# Side-chain choices for a nanobody against a Xanthomonadaceae DUF4286 protein

Target, a DUF4286 domain-containing protein: MSAHCAGGVVYEVTLDLDGAIADEYLQWLRAHIAEICALPGFLGADLHETLEPSAPDGRIGLCVQYRLRDRAALEDYLREHAPRLRADGMARFGGRFNASRRVLRTLPR

Starting nanobody: QLQLVESGGGLVQAGGSMRLSCAASRNTDLLGAGWHRQAPGKQRELVAKILLSSTYYADSVKGRFTISRDNTKNTVYLQMNSLKVEDTAVYYCAALDWSTGKYYWGQGTQVTVSS

The target site has a helical face running from Gly19 to Arg30, beside strands carrying Leu47, Glu49, Ile60 and Leu62. The binder's CDR2 spans both parts, with its Lys49 forming a salt bridge to target Asp23. CDR3 lies mainly along the helix, and CDR1 places Leu31 against target Leu26. Numbering is sequential along each chain and follows no antibody scheme.

All structures and binding outcomes here are computed, not measured. Each trial is made on, and compared with, the best variant so far, called the working design.

## CDR2 and CDR3 along the helix

Trial 1 combines Leu51Tyr and Ser99Leu, which are predicted to weaken binding. Binder Leu51 normally nestles among target Ala22, Asp23, Leu26 and Ile60, while binder Ser99 has a backbone hydrogen bond with target Arg30. The variant cannot be placed reliably on the target, so there are no new contacts to interpret and neither change can be singled out.

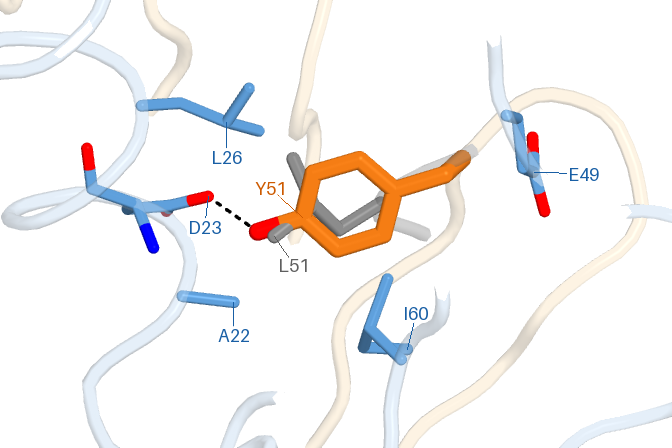
Leu51Tyr near target Ala22, Asp23, Leu26 and Ile60, with the old side chain gray, the new one orange and target residues blue. The close-ups each come from a single predicted structure, whose polar contacts are dashed; some don't hold up in repeat predictions, and the text doesn't count them.

Trial 2 makes Leu30Ile and Thr100Gln, and as far as predicted binding goes, the pair is beneficial. Binder position 30, in CDR1, has no persistent target contact with either side chain. Position 100, in CDR3, only grazes target Arg30 before and after. The contacts do not explain the gain, but both changes enter the working design.

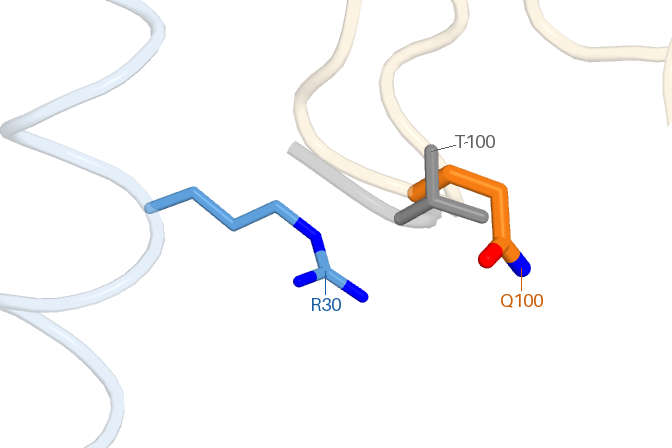
Thr100Gln beside target Arg30.

## CDR2 and the strands

In trial 3, there is reason to expect that Leu52Asn makes binding neither stronger nor weaker. Leucine rests against target Glu49, which the polar asparagine hardly reaches. Binder Leu51 loses its helix contacts, but binder Ser54 gains hydrogen bonding to target Glu49 and binder Leu46 meets target Ala20. These shifts may offset each other. The working design keeps Leu52.

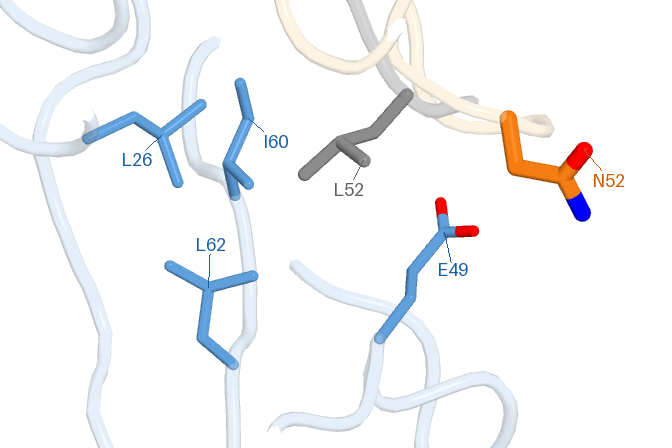
Leu52Asn with target Leu26, Glu49, Ile60 and Leu62.

For trial 4, the model says Tyr56Phe strengthens the interface. The tyrosine has no lasting contact with the target, whereas phenylalanine settles against target Gly19, Gly58 and Ile60. Glycines leave backbone exposed for a ring to lie on, and isoleucine offers a nonpolar surface. Removing the hydroxyl plausibly lets the ring sit there without burying a polar group. Phe56 is carried forward.

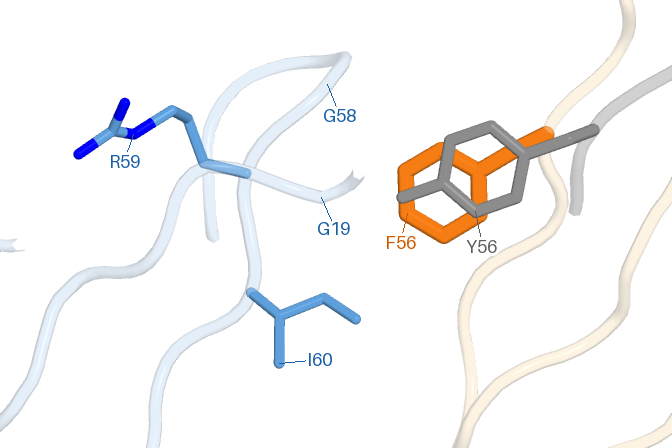
Tyr56Phe with target Gly19, Gly58, Arg59 and Ile60.

## Around target Glu49 and Arg30

Trial 5 pairs Ser53Gly with Gly101Pro, which weakens predicted binding. Binder Ser53 makes backbone and side-chain hydrogen bonds with target Glu49, and glycine keeps none of them. Proline presses against target Gln27 and Arg30, which Gly101 only brushes in the working design, while binder Leu31 loses target Leu26. The missing hydrogen bonds are a likely cost, though proline may also constrain CDR3 unfavorably.

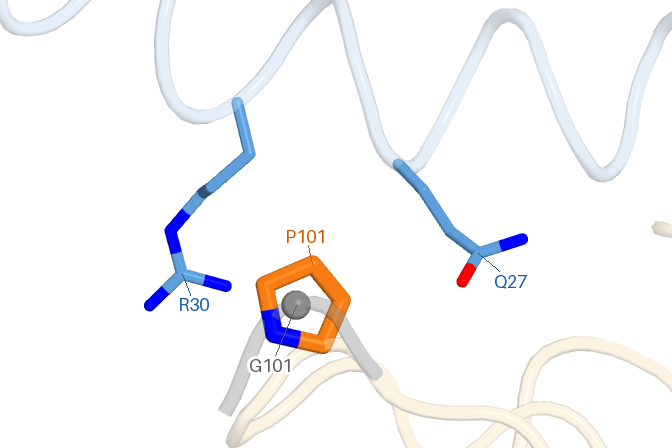
Gly101Pro beside target Gln27 and Arg30.

Trial 6, Leu52His, is detrimental to modelled binding. The imidazole makes only glancing contact with target Glu49. Binder Lys49 loses a hydrogen bond to the target's Gly19 backbone, and binder Leu51 leaves target Ala22 and Asp23. New contacts, including binder Leu46 on target Ala20, apparently fail to compensate. Asparagine causes a similar rearrangement at no evident cost, so this is only a partial explanation.

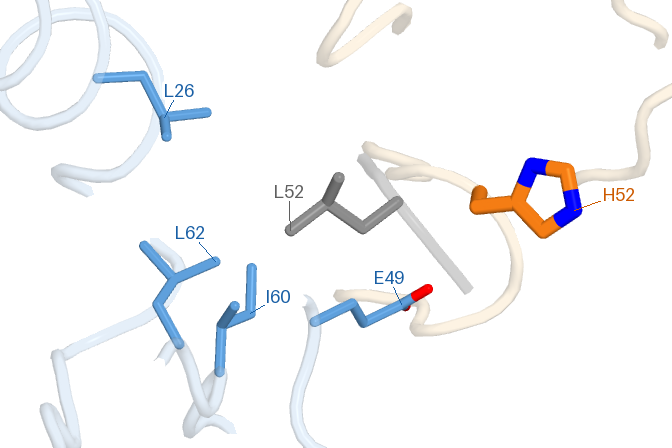
Leu52His with target Leu26, Glu49, Ile60 and Leu62.

In trial 7, Trp98Asp is expected to make binding much weaker. The binder's tryptophan covers target Leu26, Arg30 and Leu47 and has a backbone hydrogen bond with that arginine. Aspartate replaces all this with a salt bridge to Arg30. Binder Leu96 also loses target Leu26, and binder Ser99 loses its backbone hydrogen bond. A charge pair seems a poor substitute for a broad ring that buries nonpolar surface.

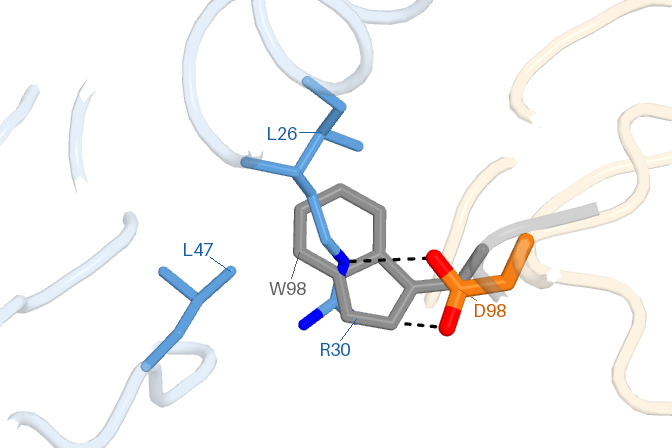
Trp98Asp with target Leu26, Arg30 and Leu47.

Trial 8 joins Leu52Ile to Phe56Tyr, and the model says they greatly weaken the interface. Isoleucine, branched closer to the backbone, scarcely meets target Glu49. Tyrosine keeps target Gly19 and Gly58 but trades Ile60 for Ala20, and binder Lys49 and Leu51 lose some helix contacts. Trial 4 suggests that restoring the hydroxyl contributes, but isoleucine's share is not isolated.

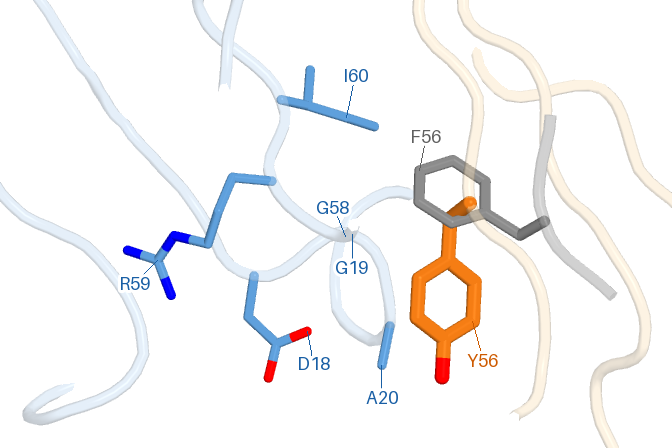
Phe56Tyr with target Gly19, Ala20, Gly58 and Ile60.

Trial 9 introduces Ser99Asn and Gly101Gln, which weaken computed binding. Glutamine hydrogen-bonds to the backbone of target Gln27 and lies against Arg30, but asparagine gives up serine's backbone hydrogen bond with that arginine. Binder Leu31 and Leu96 both come away from target Leu26. The new polar contact may be worth less than the bond and hydrophobic packing that are lost.

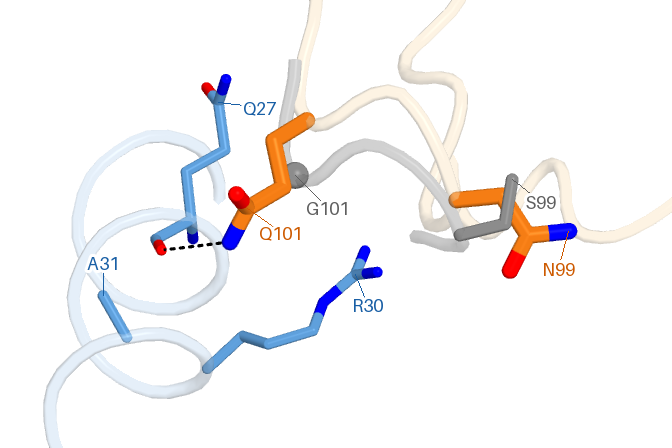
Ser99Asn and Gly101Gln with target Gln27, Arg30 and Ala31.

Trial 10 makes Ser53Tyr and Ser99Trp, and for predicted binding the pair is severely detrimental. Their backbone hydrogen bonds with target Glu49 and Arg30 survive, and tyrosine reaches the target's own Leu51. However, the side-chain bond to Glu49 disappears and the nanobody shifts on the target, separating binder Leu31 from target Leu26. The original orientation may lack room for one or both rings.

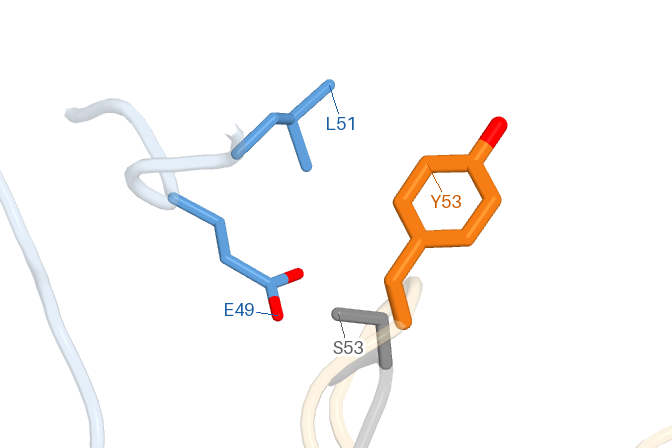
Ser53Tyr beside target Glu49 and target Leu51.

## Between the helix and the strands

In trial 11, there is reason to expect that Leu51Tyr alone makes binding far weaker. Tyrosine retains leucine's contacts with target Ala22, Asp23, Leu26 and Ile60, and even adds hydrogen bonds to Asp23. Meanwhile, binder Lys49 loses its packing against that aspartate and its bond to the target's Gly19 backbone. The larger side chain may crowd the lysine, so extra hydrogen bonds need not mean a better interface.

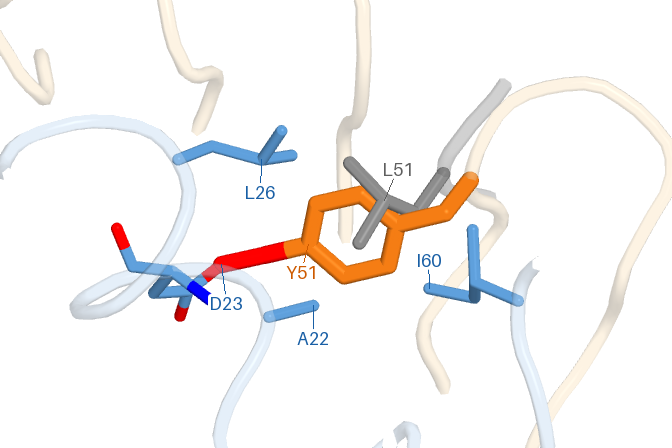
Leu51Tyr among target Ala22, Asp23, Leu26 and Ile60.

For trial 12, the model says Leu52Tyr weakens the interface. The ring only skims target Glu49, although binder Ser54 gains hydrogen bonds there. On the helix, binder Leu31 loses target Leu26, binder Leu51 loses target Ala22, and binder Lys49 loses its bond to target Gly19. As with histidine, accommodating a ring seems to disturb neighboring contacts.

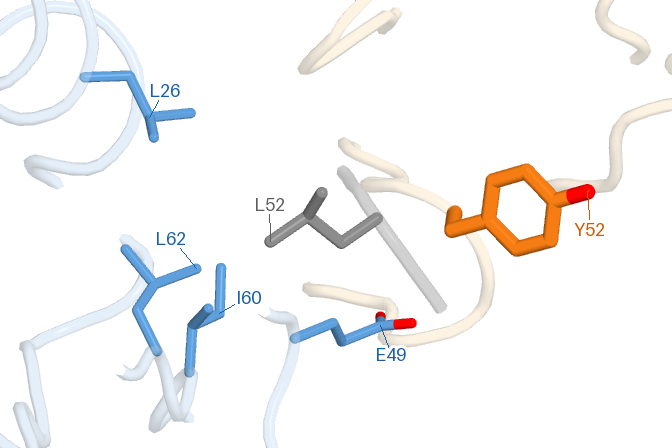
Leu52Tyr with target Leu26, Glu49, Ile60 and Leu62.

Trial 13, Leu52Met, weakens predicted binding. The long, flexible methionine keeps contact with target Glu49 and extends to Ile60 and Leu62, while binder Leu51 loses target Asp23. Reaching more hydrophobic surface would ordinarily look attractive, and the contacts do not clearly explain the result.

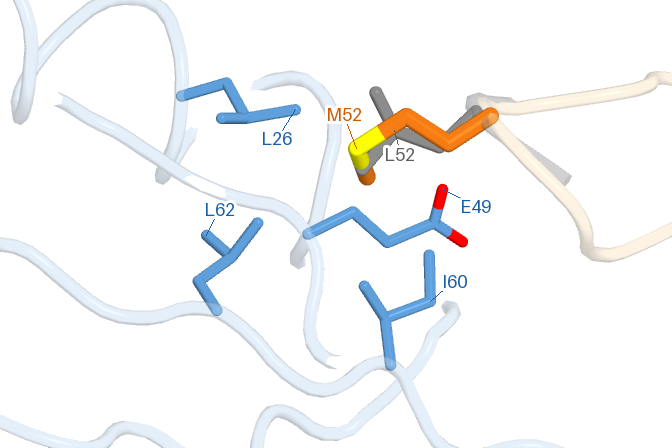
Leu52Met with target Leu26, Glu49, Ile60 and Leu62.

## The CDR3 and CDR2 tips

Trial 14 combines Gly101Gln and Lys102Tyr, a detrimental pair as far as modelled binding goes. Glutamine leans on target Arg30, while tyrosine lacks even lysine's faint contact with target Gln27. Binder Leu31 again loses target Leu26. That loss also accompanies the Gly101 replacements in trials 5 and 9, hinting that glycine helps seat the loops, though each trial includes another change.

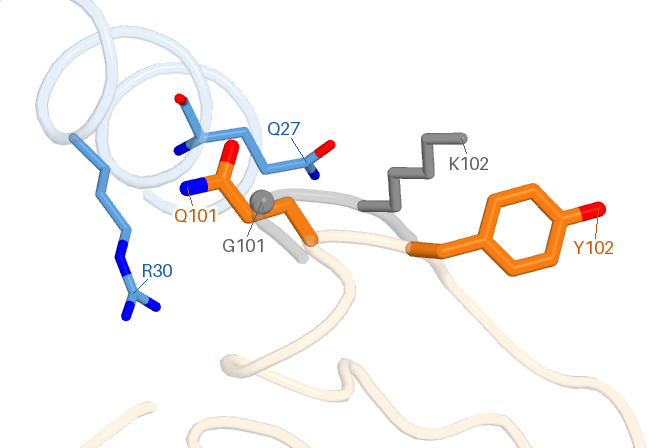
Gly101Gln and Lys102Tyr with target Gln27 and Arg30.

In trial 15, Ser53Asn and Gly101Glu are expected to make binding much weaker. They replace the serine that bonds to target Glu49 and put a charge where glycine lies near target Gln27 and Arg30. No dependable arrangement of the complex emerges, so neither a salt bridge to the arginine nor a cause for the decline can be assigned.

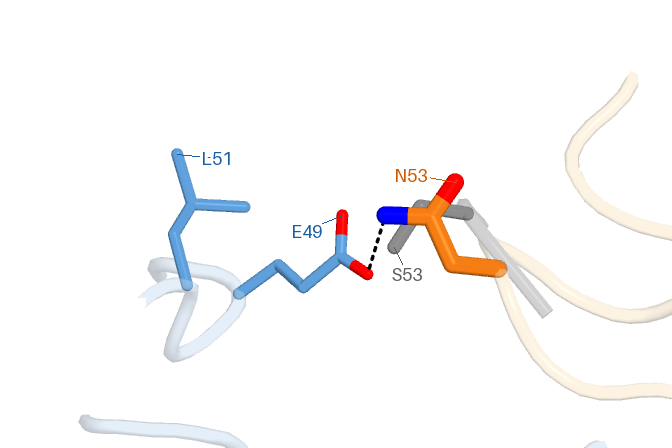
Ser53Asn with target Glu49 and target Leu51.

For trial 16, the model says Trp98Met weakens the interface. Methionine preserves the packing against target Leu26 and Arg30 and the backbone hydrogen bond, but misses target Leu47. Binder Leu31 also loses target Leu26. The penalty is smaller than with aspartate, consistent with a nonpolar chain doing part of the indole's job.

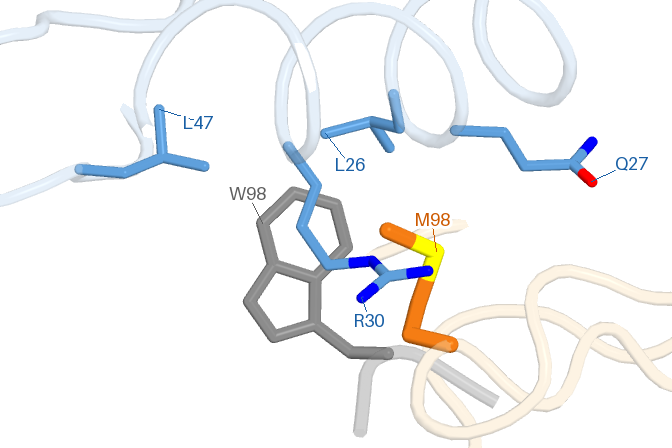
Trp98Met with target Leu26, Gln27, Arg30 and Leu47.

## The whole interface

The best design overall is the working design from trial 4, carrying Leu30Ile, Tyr56Phe and Thr100Gln. Its predicted binding is far better than that of the start, and its modelled interface is moderately confident.

Final sequence: QLQLVESGGGLVQAGGSMRLSCAASRNTDILGAGWHRQAPGKQRELVAKILLSSTFYADSVKGRFTISRDNTKNTVYLQMNSLKVEDTAVYYCAALDWSQGKYYWGQGTQVTVSS

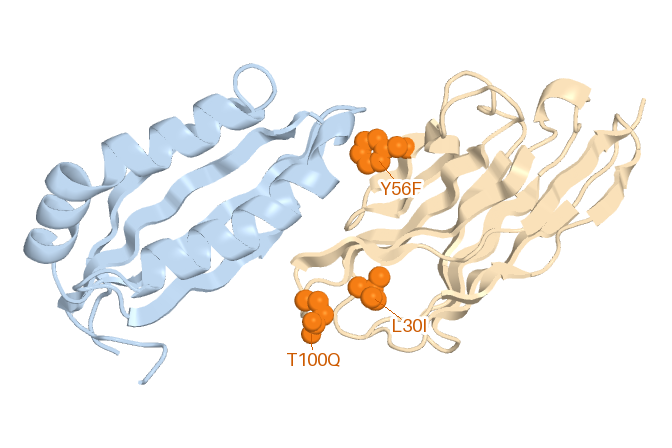
The final complex, with the target pale blue, the binder pale orange and the Leu30Ile, Tyr56Phe and Thr100Gln side chains as orange spheres.

The predictions favor a binder that covers the target's nonpolar surface with well-fitted side chains. That means a large aromatic, Trp98, over target Leu26, Arg30 and Leu47, an aliphatic Leu51 between the helix and target Ile60, and a ring without a hydroxyl, Phe56, against target Gly19, Gly58 and Ile60. Binder Leu31 and Leu96 add to the cover on target Leu26.

Around that core, the favored design pairs binder Lys49 with target Asp23 and keeps small serines at 53 and 99 for hydrogen bonding with target Glu49 and Arg30. Support for those serines, and for binder Ile30, Gln100 and Gly101, comes only from paired changes. At binder position 52, leucine and asparagine fare about equally.

The predictions argue against replacing binder Trp98 with a smaller or acidic residue, putting tyrosine at 51 or 56, or using histidine, tyrosine or methionine at 52. Several disfavored variants gain contacts locally, so weigh any new contact against what the neighboring residues give up.